The surface this nanobody covers is a cluster of loops and neighboring strands on a transporter from Gammaproteobacteria, where hydrophobic side chains lie among charged and polar ones. All structures and outcomes here are computed, so each statement about binding is a prediction from a modeled interface and not a measurement.

The target, possibly one domain of the full protein: MLSLSYQHSQGDIIVDQSLPVTGVDSNIDYLQLSFQRTFDFAGRTTTFSAIQLASDGTTTGTIDGEEVSRRTVGLGDTTLRWAVNLMGAPAMDRKGFAAMRANPEPILGASLSITAPTGEYDEDRVINLGGNRWVAKPGVGLIYPLSARWLLESEISVAFFQDNDEFVGSTREQEPILNAQLHLIRRFDRGFWAALDANYYVGGRTHVDGLRNQDLQRNSRFGATVVYPLVPGHALRLSGSTGTVTESGGDYELFSLSWIHVF

The starting nanobody: EVQLVESGGGVVQPGGSLRLSCAASGSILGLIAMAWYRQAPGKQRELVALILSDGRTNSADSVKGRFTISRVNAKDTVYLQMNSLRPEDTALYYCYMERLVGFRSVRYWGQGTLVTVSS

Predicted structure:
Amino acid sequence: MLSLSYQHSQGDIIVDQSLPVTGVDSNIDYLQLSFQRTFDFAGRTTTFSAIQLASDGTTTGTIDGEEVSRRTVGLGDTTLRWAVNLMGAPAMDRKGFAAMRANPEPILGASLSITAPTGEYDEDRVINLGGNRWVAKPGVGLIYPLSARWLLESEISVAFFQDNDEFVGSTREQEPILNAQLHLIRRFDRGFWAALDANYYVGGRTHVDGLRNQDLQRNSRFGATVVYPLVPGHALRLSGSTGTVTESGGDYELFSLSWIHVF
Amino acid sequence: EVQLVESGGGVVQPGGSLRLSCAASGSILGLIAMAWYRQAPGKQRELVALILSDGRTNSADSVKGRFTISRVNAKDTVYLQMNSLRPEDTALYYCYMERLVGFRSVRYWGQGTLVTVSS
């Protein structure tokens, strides 16, 4: 499967509390290329994914009463993901697909995402496209069939961050972030489906040169997704999401339009 | 265009005290931090103590409990109070300042003031 996505984000982004910047606002366009391959490993369905992001965005803010602005264009960090079905999924052949569709069962899976510090980064700048650190995000997920046409999908994951030793002349450490997702999915005929999406994440408190910041994230996001089949092997995905900020998380709207090619 | 002027260095006996000062001339808009670094002969320059623009401070383990960084209310002058001085504290002490100009960090160094601890 190959996917090309356009995304637009508008609203607040996270800026480190140790920096004298207030009133931060961003408008960012993204282009994302994704590759995914599913295969059988020891009788279990396994998925490998590679994701590359590029962006063009403008960020504004205030420093000591003066407005400042920066446009940033370039490549973000590369993410690799592995997922394996632990229970409920047969081998991914035509018979396995047919059996699963006839007698849907819960699917339990495990995943690992690794984000490499491959994106554009300047240690003297506050606004960067890459994070300049490795991130590992293990997770577990459950797909629960409520009926022939309704699915409940959930995932819990924890992101772990390597230190960034090149953060405006300092070392920035970040505590793990707990992520939880819930998706209520309605399937229609021949690959058309829609979903309501909910996400929650908490954690990610930072330390800069050993000094603890007051930037614990606690954020909920809600959205909707529609996947519309175009022709055999091609689909269009539309999604939108919005969030709330409780402490120091981003509060932004996100729109996404994706072309999906299954081969 | 920001200049850092250090003073207060000198010769002192072990167990003695000194107070270093550093005054910034020019703009301090966008201040991130002020700090003291030191460099002993044949050694790498090392952080001694820092103070963030919001007043939070930290210091190196080797000087913790003996050295204290402080700042005037105008944020343009920092001090390093050095107590219980040891021969290994002998070094050239540098004032350091970091500020944001736009979304870019800009760093400034003083010329250094010599501290000698000898019996």
């Amino acid at each position: 499967m190959l996917s090309l996505s356009y995304q637009h984000s508008q609203g607040d982004i996270i800026v480190d509390q140790s920096l004298p910047v207030t009133g931060v606002d961003s408008n960012i366009d993204y282009l994302q290329l994704s590759f995914q391959r599913t295969f059988d490993f020891a009788g279990r369905t396994t998925t490998f994914s590679a994701i590359q992001l590029a962006s063009d965005g403008t960020t504004t803010g205030t420093i000591d009463g003066e407005e400042v602005s920066r446009r940033t264009v370039g490549l973000g960090d590369t993410t690799l993901r592995w997922a394996v079905n632990l229970m409920g999924a047969p081998a991914m052949d035509r018979k396995g697909f047919a059996a699963m569709r006839a007698n849907p069962e819960p699917i339990l899976g495990a995943s690992l995402s690794i984000t490499a510090p491959t994106g554009e980064y300047d240690e003297d700048r506050v606004i960067n496209l890459g994070g300049n650190r490795w991130v590992a995000k293990p997770g577990v997920g459950l797909i629960y069939p409520l009926s022939a046409r309704w699915l409940l999908e959930s995932e819990i994951s924890v992101a772990f961050f390597q230190d960034n030793d090149e953060f405006v002349g300092s070392t920035r450490e970040q505590e793990p972030i707990l992520n939880a997702q819930l998706h209520l999915i309605r399937r229609f005929d021949r690959g058309f489906w829609a979903a309501l999406d909910a996400n929650y994440y908490v954690g990610g408190r930072t330390h800069v040169d050993g000094l603890r910041n007051q930037d614990l994230q606690r954020n909920s996001r809600f959205g909707a997704t529609v996947v519309y089949p175009l022709v055999p092997g091609h689909a269009l995905r539309l999604s939108g999401s919005t969030g709330t900020v409780t402490e120091s998380g981003g509060d932004y709207e996100l729109f996404s339009l994706s072309w999906i090619h299954v081969f | 265009e920001v200049q850092l002027v250090e003073s207060g260095g000198g010769v002192v006996q072990p167990g003695g005290s000194l107070r270093l000062s550093c005054a910034a001339s020019g703009s301090i808009l966008g201040l991130i931090a002020m700090a003291w670094y030191r460099q002993a002969p044949g050694k790498q320059r090392e952080l001694v103590a820092l103070i963030l623009s919001d007043g939070r401070t930290n210091s190196a383990d080797s000087v913790k409990g003996r050295f204290t960084i402080s700042r005037v209310n105008a944020k343009d002058t920092v001090y390093l109070q050095m107590n219980s001085l040891r021969p290994e504290d002998t070094a050239l002490y540098y004032c350091y300042m970091e500020r944001l100009v736009g979304f870019r960090s800009v760093r400034y160094w003083g010329q250094g003031t010599l501290v000698t601890v000898s019996s």

Residues are numbered sequentially along each chain, not by an antibody scheme. Mutations are always in the binder, and each mutant is compared with the template, the best design so far.

Leucine 52, in CDR2, rests against the target's Leu211. What happens on mutating leucine 52 to lysine?

Result: The mutation is predicted to be advantageous, and this mutant becomes the template. Lys52 still touches Leu211 and adds a salt bridge to the target's Asp209, while the binder's Arg56 also settles against Leu211. Lysine probably suits the spot because its carbon chain can cover a hydrophobic neighbor while its charged tip reaches an acid.

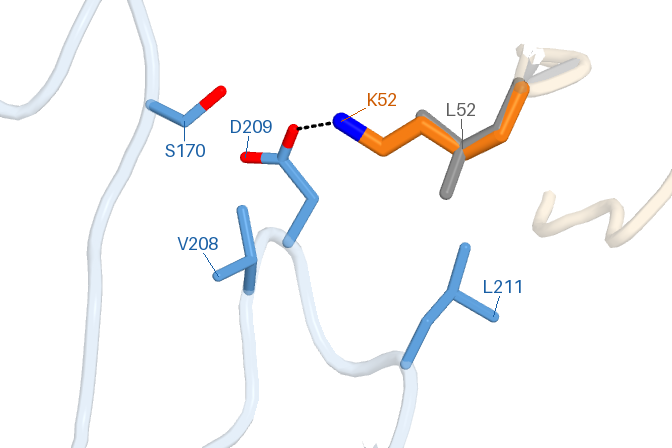
Leucine 52 to lysine near Asp209 and Leu211, with the old side chain in gray, the new one in orange and target residues in blue. Each close-up shows one of several predicted models, with close polar atoms joined by dashes; the description keeps to bonds found in a majority of the models.

Arginine 104, in CDR3, forms a salt bridge with the target's Asp124 but lies near the like charge of its Arg125. How does arginine 104 to lysine fare?

Result: It is predicted to be tolerated, and the template stays. Lys104 lies against Asp124 and Arg125 without the salt bridge, which suggests that this bridge contributes little.

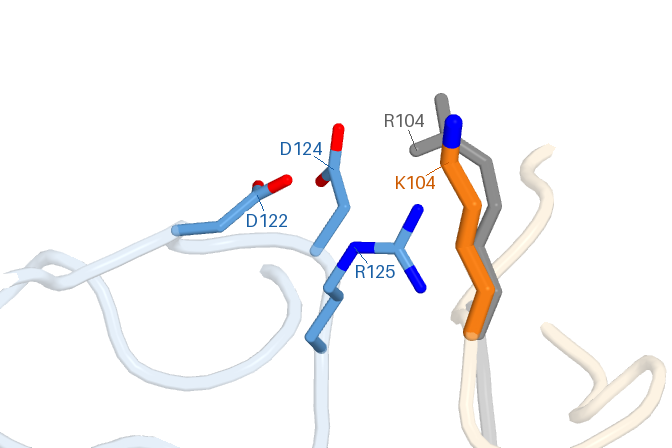
Arginine 104 to lysine beside the target's Asp122, Asp124 and Arg125.

Glutamate 98, in CDR3, only grazes the target's Val168 and Gly169. What follows from glutamate 98 to arginine?

Result: This is a better predicted binder and the new template. Arg98 lies along both residues and hydrogen bonds to the Val168 backbone, although the binder's Arg104 loses its bridge to Asp124. The longer reach probably helps, as may replacing a negative charge that faces an acid-rich surface.

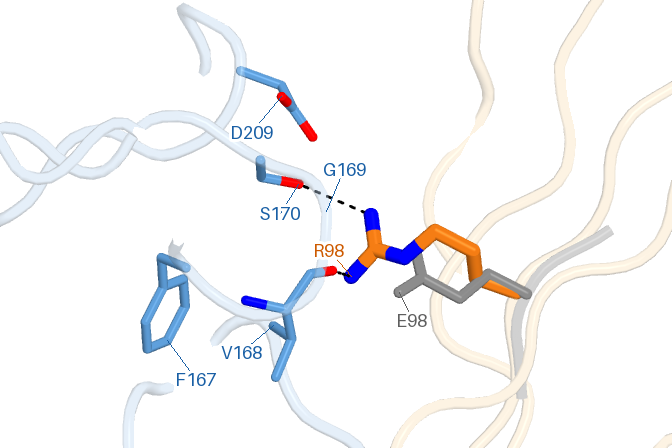
Glutamate 98 to arginine by the target's Val168, Gly169, Ser170 and Asp209.

Phenylalanine 103, in CDR3, nestles among the target's Thr59, Thr60, Val68, Ser69, Arg70, Val126 and Ile127, with a backbone hydrogen bond to Val126. What does phenylalanine 103 to leucine do?

Result: Predicted binding is about the same, so Phe103 stays. Leucine gives up the threonines and Ile127, picks up Val21 and keeps the rest, including the backbone bond. The site seems to accept a sizable hydrophobic group with or without a ring.

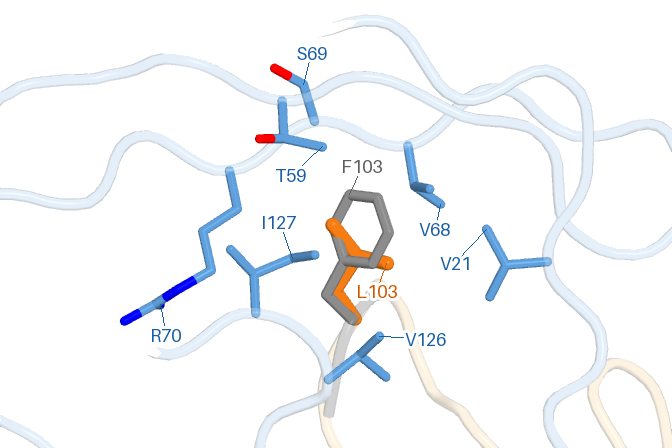
Phenylalanine 103 to leucine among the target's Val21, Thr59, Val68, Arg70, Val126 and Ile127.

Arginine 56, in CDR2, touches the target's Leu211 and hydrogen bonds to Asn213 and the Arg212 backbone. Arginine 107, in CDR3, forms a salt bridge with the target's Asp124. What comes of arginine 56 to glutamine together with arginine 107 to glycine?

Result: The pair is predicted to be damaging and is dropped. Gln56 keeps only the Leu211 contact, and Gly107 has no lasting partner. The binder's Leu50 also leaves Asp209, and its Arg98 leaves Gly169. The missing polar bonds are a likely cause, but the cost cannot be divided between the mutations.

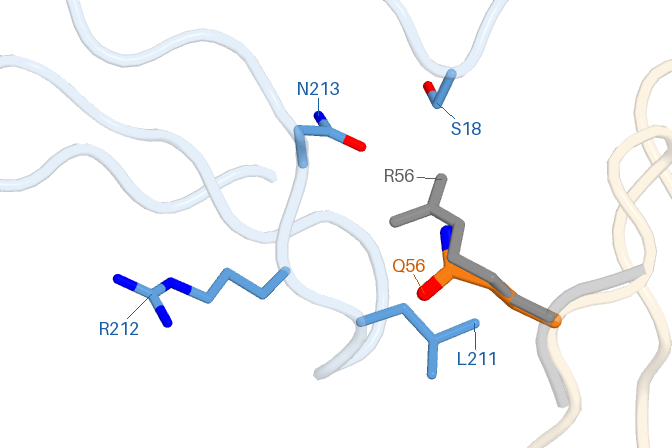
Arginine 56 to glutamine near the target's Leu211, Arg212 and Asn213.

Glycine 30, in CDR1, hydrogen bonds through its backbone to the target's Asp64. What is the effect of glycine 30 to methionine?

Result: A predicted loss leaves the template unchanged. Met30 touches the target's Pro20, Ile63 and Asp64, but the backbone bond disappears and the binder's Leu29 comes away from Asp64. New hydrogen bonds from Lys52 to the target's Ser170 and from Ser105 to its Asp124 backbone do not compensate. Glycine may allow a close approach that a bulky side chain prevents.

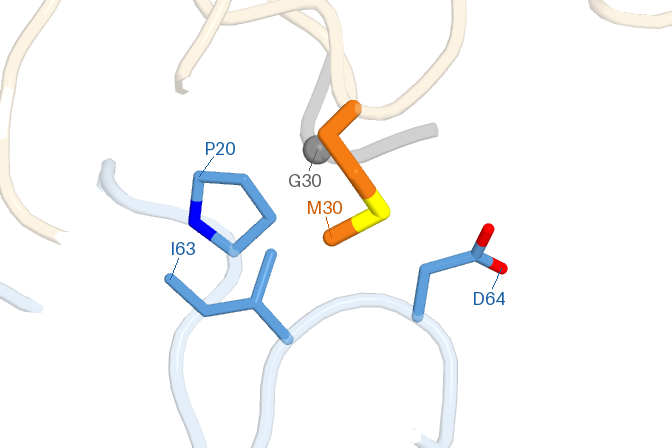
Glycine 30 to methionine beside the target's Pro20, Ile63 and Asp64.

Leucine 29, in CDR1, leans on the target's Asp64. How does leucine 29 to arginine compare?

Result: The prediction is neutral, and Leu29 is retained. Arg29 trades the Asp64 contact for a salt bridge with the target's Glu66. The two may be of similar value, since a salt bridge must repay the cost of pulling its charges from water.

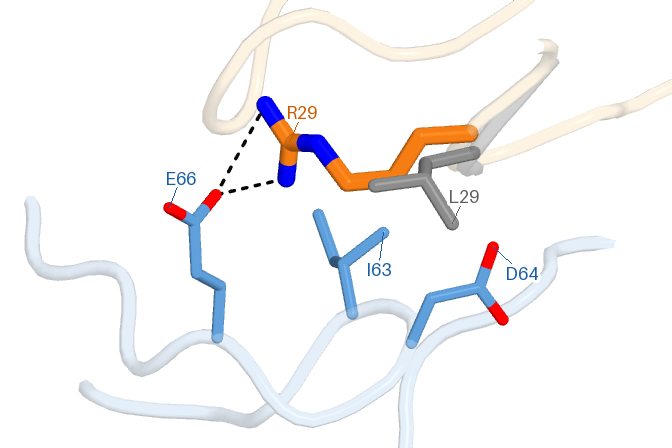
Leucine 29 to arginine near the target's Ile63, Asp64 and Glu66.

Leucine 50, in CDR2, sits against the target's Asp209. What happens with leucine 50 to tyrosine?

Result: This mutant is a poorer predicted binder and is set aside. Tyr50 touches Asp209 and Leu211 and hydrogen bonds to the Asp209 backbone, but the binder's Asn58 loses its own bond to that backbone and its contact with Leu211. The ring seems to gain its contacts at a neighbor's expense.

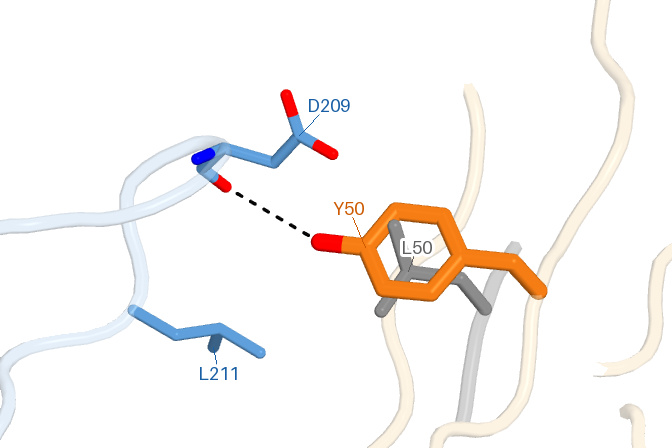
Leucine 50 to tyrosine beside the target's Asp209 and Leu211.

With the same leucine against Asp209 in the template, what does leucine 50 to valine do?

Result: It is predicted to be damaging, so Leu50 remains. Val50 makes no consistent contact with the target, probably because it is too short. A new hydrogen bond from the binder's Ser105 to Asp124 does not offset this.

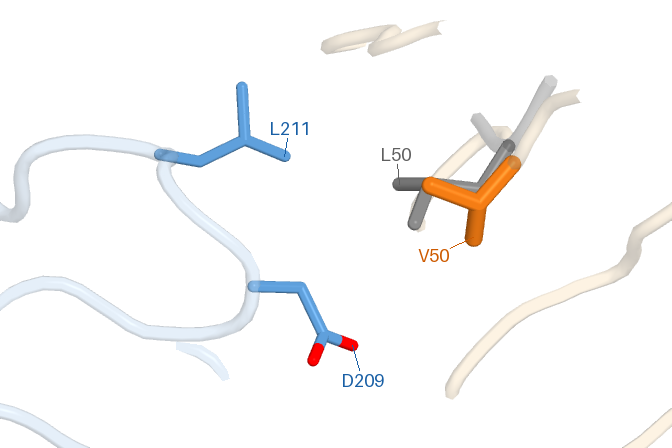
Leucine 50 to valine beside the target's Asp209 and Leu211.

Serine 53, in CDR2, has no regular partner on the target. Serine 105, in CDR3, touches the target's Asp124 and Val168 and pairs backbone to backbone with Asp124. What follows from serine 53 to lysine along with serine 105 to leucine?

Result: The pair brings a predicted gain, and both enter the template. Lys53 forms a salt bridge with Asp64, while Leu105 keeps the serine's contacts and may cover Val168 more fully. Elsewhere, the binder's Arg98 gains a salt bridge to Asp209, Lys52 packs against that same acid, and Phe103 exchanges Thr60 for Val21. Either mutation, or both, could be responsible.

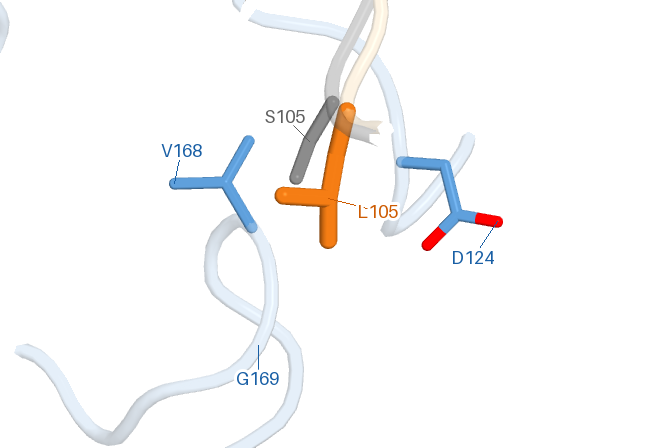
Serine 105 to leucine by the target's Asp124, Val168 and Gly169.

In CDR1, isoleucine 28 just brushes the target's Asp64, and isoleucine 32 rests on its Leu19 and Pro20. How do isoleucine 28 to threonine and isoleucine 32 to leucine fare together?

Result: They give a predicted loss and are not kept. Thr28 has no steady contact, and Leu32 holds Pro20 but lets go of Leu19. Isoleucine's branching may fit this hydrophobic spot better, though the mutation at 28 could also matter.

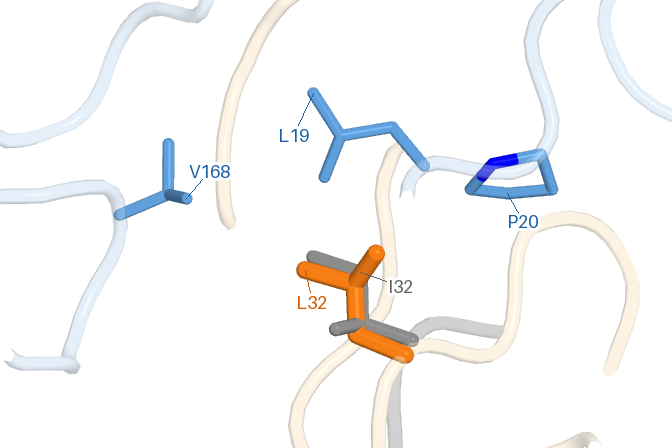
Isoleucine 32 to leucine near the target's Leu19, Pro20 and Val168.

The template's Arg56 still engages the target's Leu211, Arg212 and Asn213, and its Arg107 still pairs with Asp124. What comes of arginine 56 to histidine combined with arginine 107 to lysine?

Result: This is a far poorer predicted binder, and the template stands. Neither new residue holds on to the target. The binder's Leu50 and Lys52 both lose Asp209, salt bridge included, although Phe103 regains Thr60. Arginine's reach and broad hydrogen-bonding tip may matter at one or both positions, but neither was changed alone.

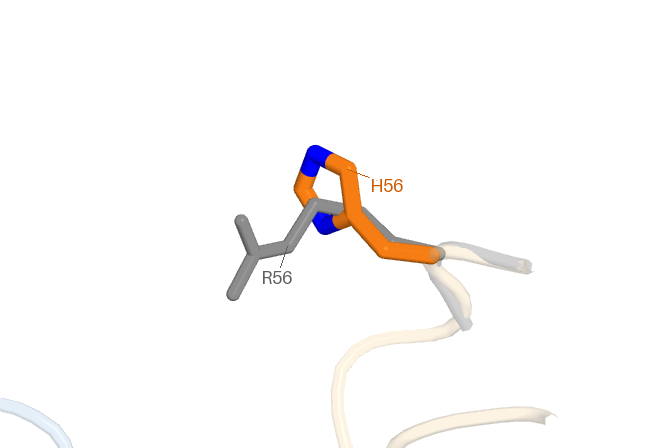
Arginine 56 to histidine, with the old binder laid onto the new pose and no target residue close enough to draw.

Arginine 104 now forms a salt bridge with the target's Asp122, touches Asp124 and remains near Arg125. What is the effect of arginine 104 to serine?

Result: The mutation is predicted to be tolerated, with no gain to carry forward. Ser104 only skims Asp124 and Arg125. Taken with the lysine mutant, this suggests that the side chain adds little overall, perhaps because repulsion from Arg125 offsets attraction to the acids.

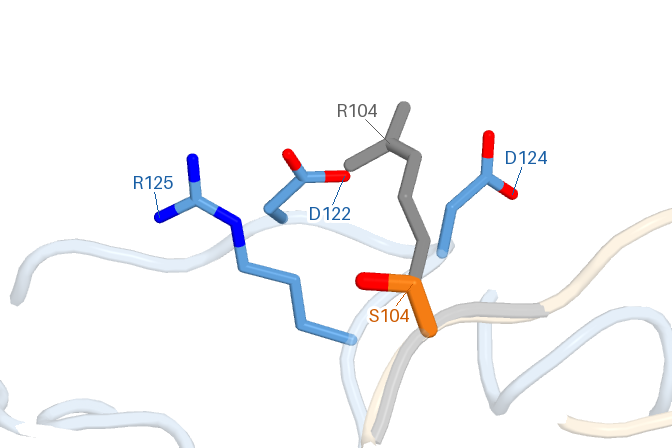
Arginine 104 to serine beside the target's Asp122, Asp124 and Arg125.

Leucine 50 continues to rest on the target's Asp209. What does leucine 50 to histidine do?

Result: The predicted loss is large, and the mutant is discarded. His50 makes only glancing contact with Asp209 and Leu211. The binder's Lys52 stops packing against Asp209, Asn58 against Leu211 and Arg104 against Asp124, though Arg98 gains hydrogen bonds to Ser170 and the Gly169 backbone. Considering tyrosine and valine too, leucine probably has the size and shape to reach the target without disturbing its neighbors.

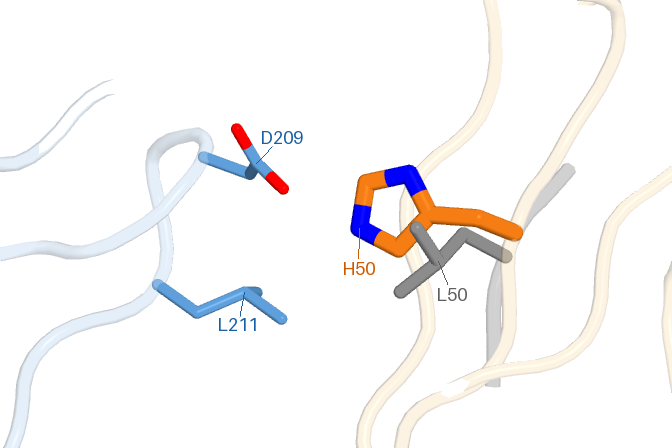
Leucine 50 to histidine beside the target's Asp209 and Leu211.

The best design carries leucine 52 to lysine, serine 53 to lysine, glutamate 98 to arginine and serine 105 to leucine. It is a far better predicted binder than the starting nanobody, and its interface is modeled with confidence.

The final sequence: EVQLVESGGGVVQPGGSLRLSCAASGSILGLIAMAWYRQAPGKQRELVALIKKDGRTNSADSVKGRFTISRVNAKDTVYLQMNSLRPEDTALYYCYMRRLVGFRLVRYWGQGTLVTVSS

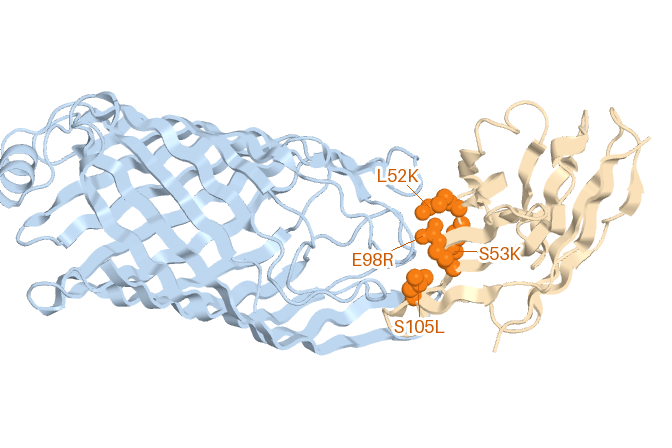
The final complex, with the target in pale blue, the binder in pale orange and side chains that differ from the start as orange spheres.

For this target, the predictions favor long, positive side chains around its Asp209 and the Val168 loop, supplied by the binder's Lys52 and Arg98. They favor Lys53, facing Asp64, and Leu105, over Val168, as a pair. They also favor keeping Arg56 by the target's Arg212 and Asn213 along with Arg107 by Asp124, and keeping Ile28 and Ile32, though these too were only changed in pairs.

Position 50 does best with leucine and position 30 with glycine. Hydrophobic contact around the target's Val126 comes from the binder's Leu100, never varied, and from phenylalanine or leucine at 103. Positions 29 and 104 accept the substitutions tried. The predictions disfavor a ring or a shorter side chain at 50, bulk at 30 and replacing both Arg56 and Arg107, and they suggest avoiding new contacts that displace those a neighbor already makes.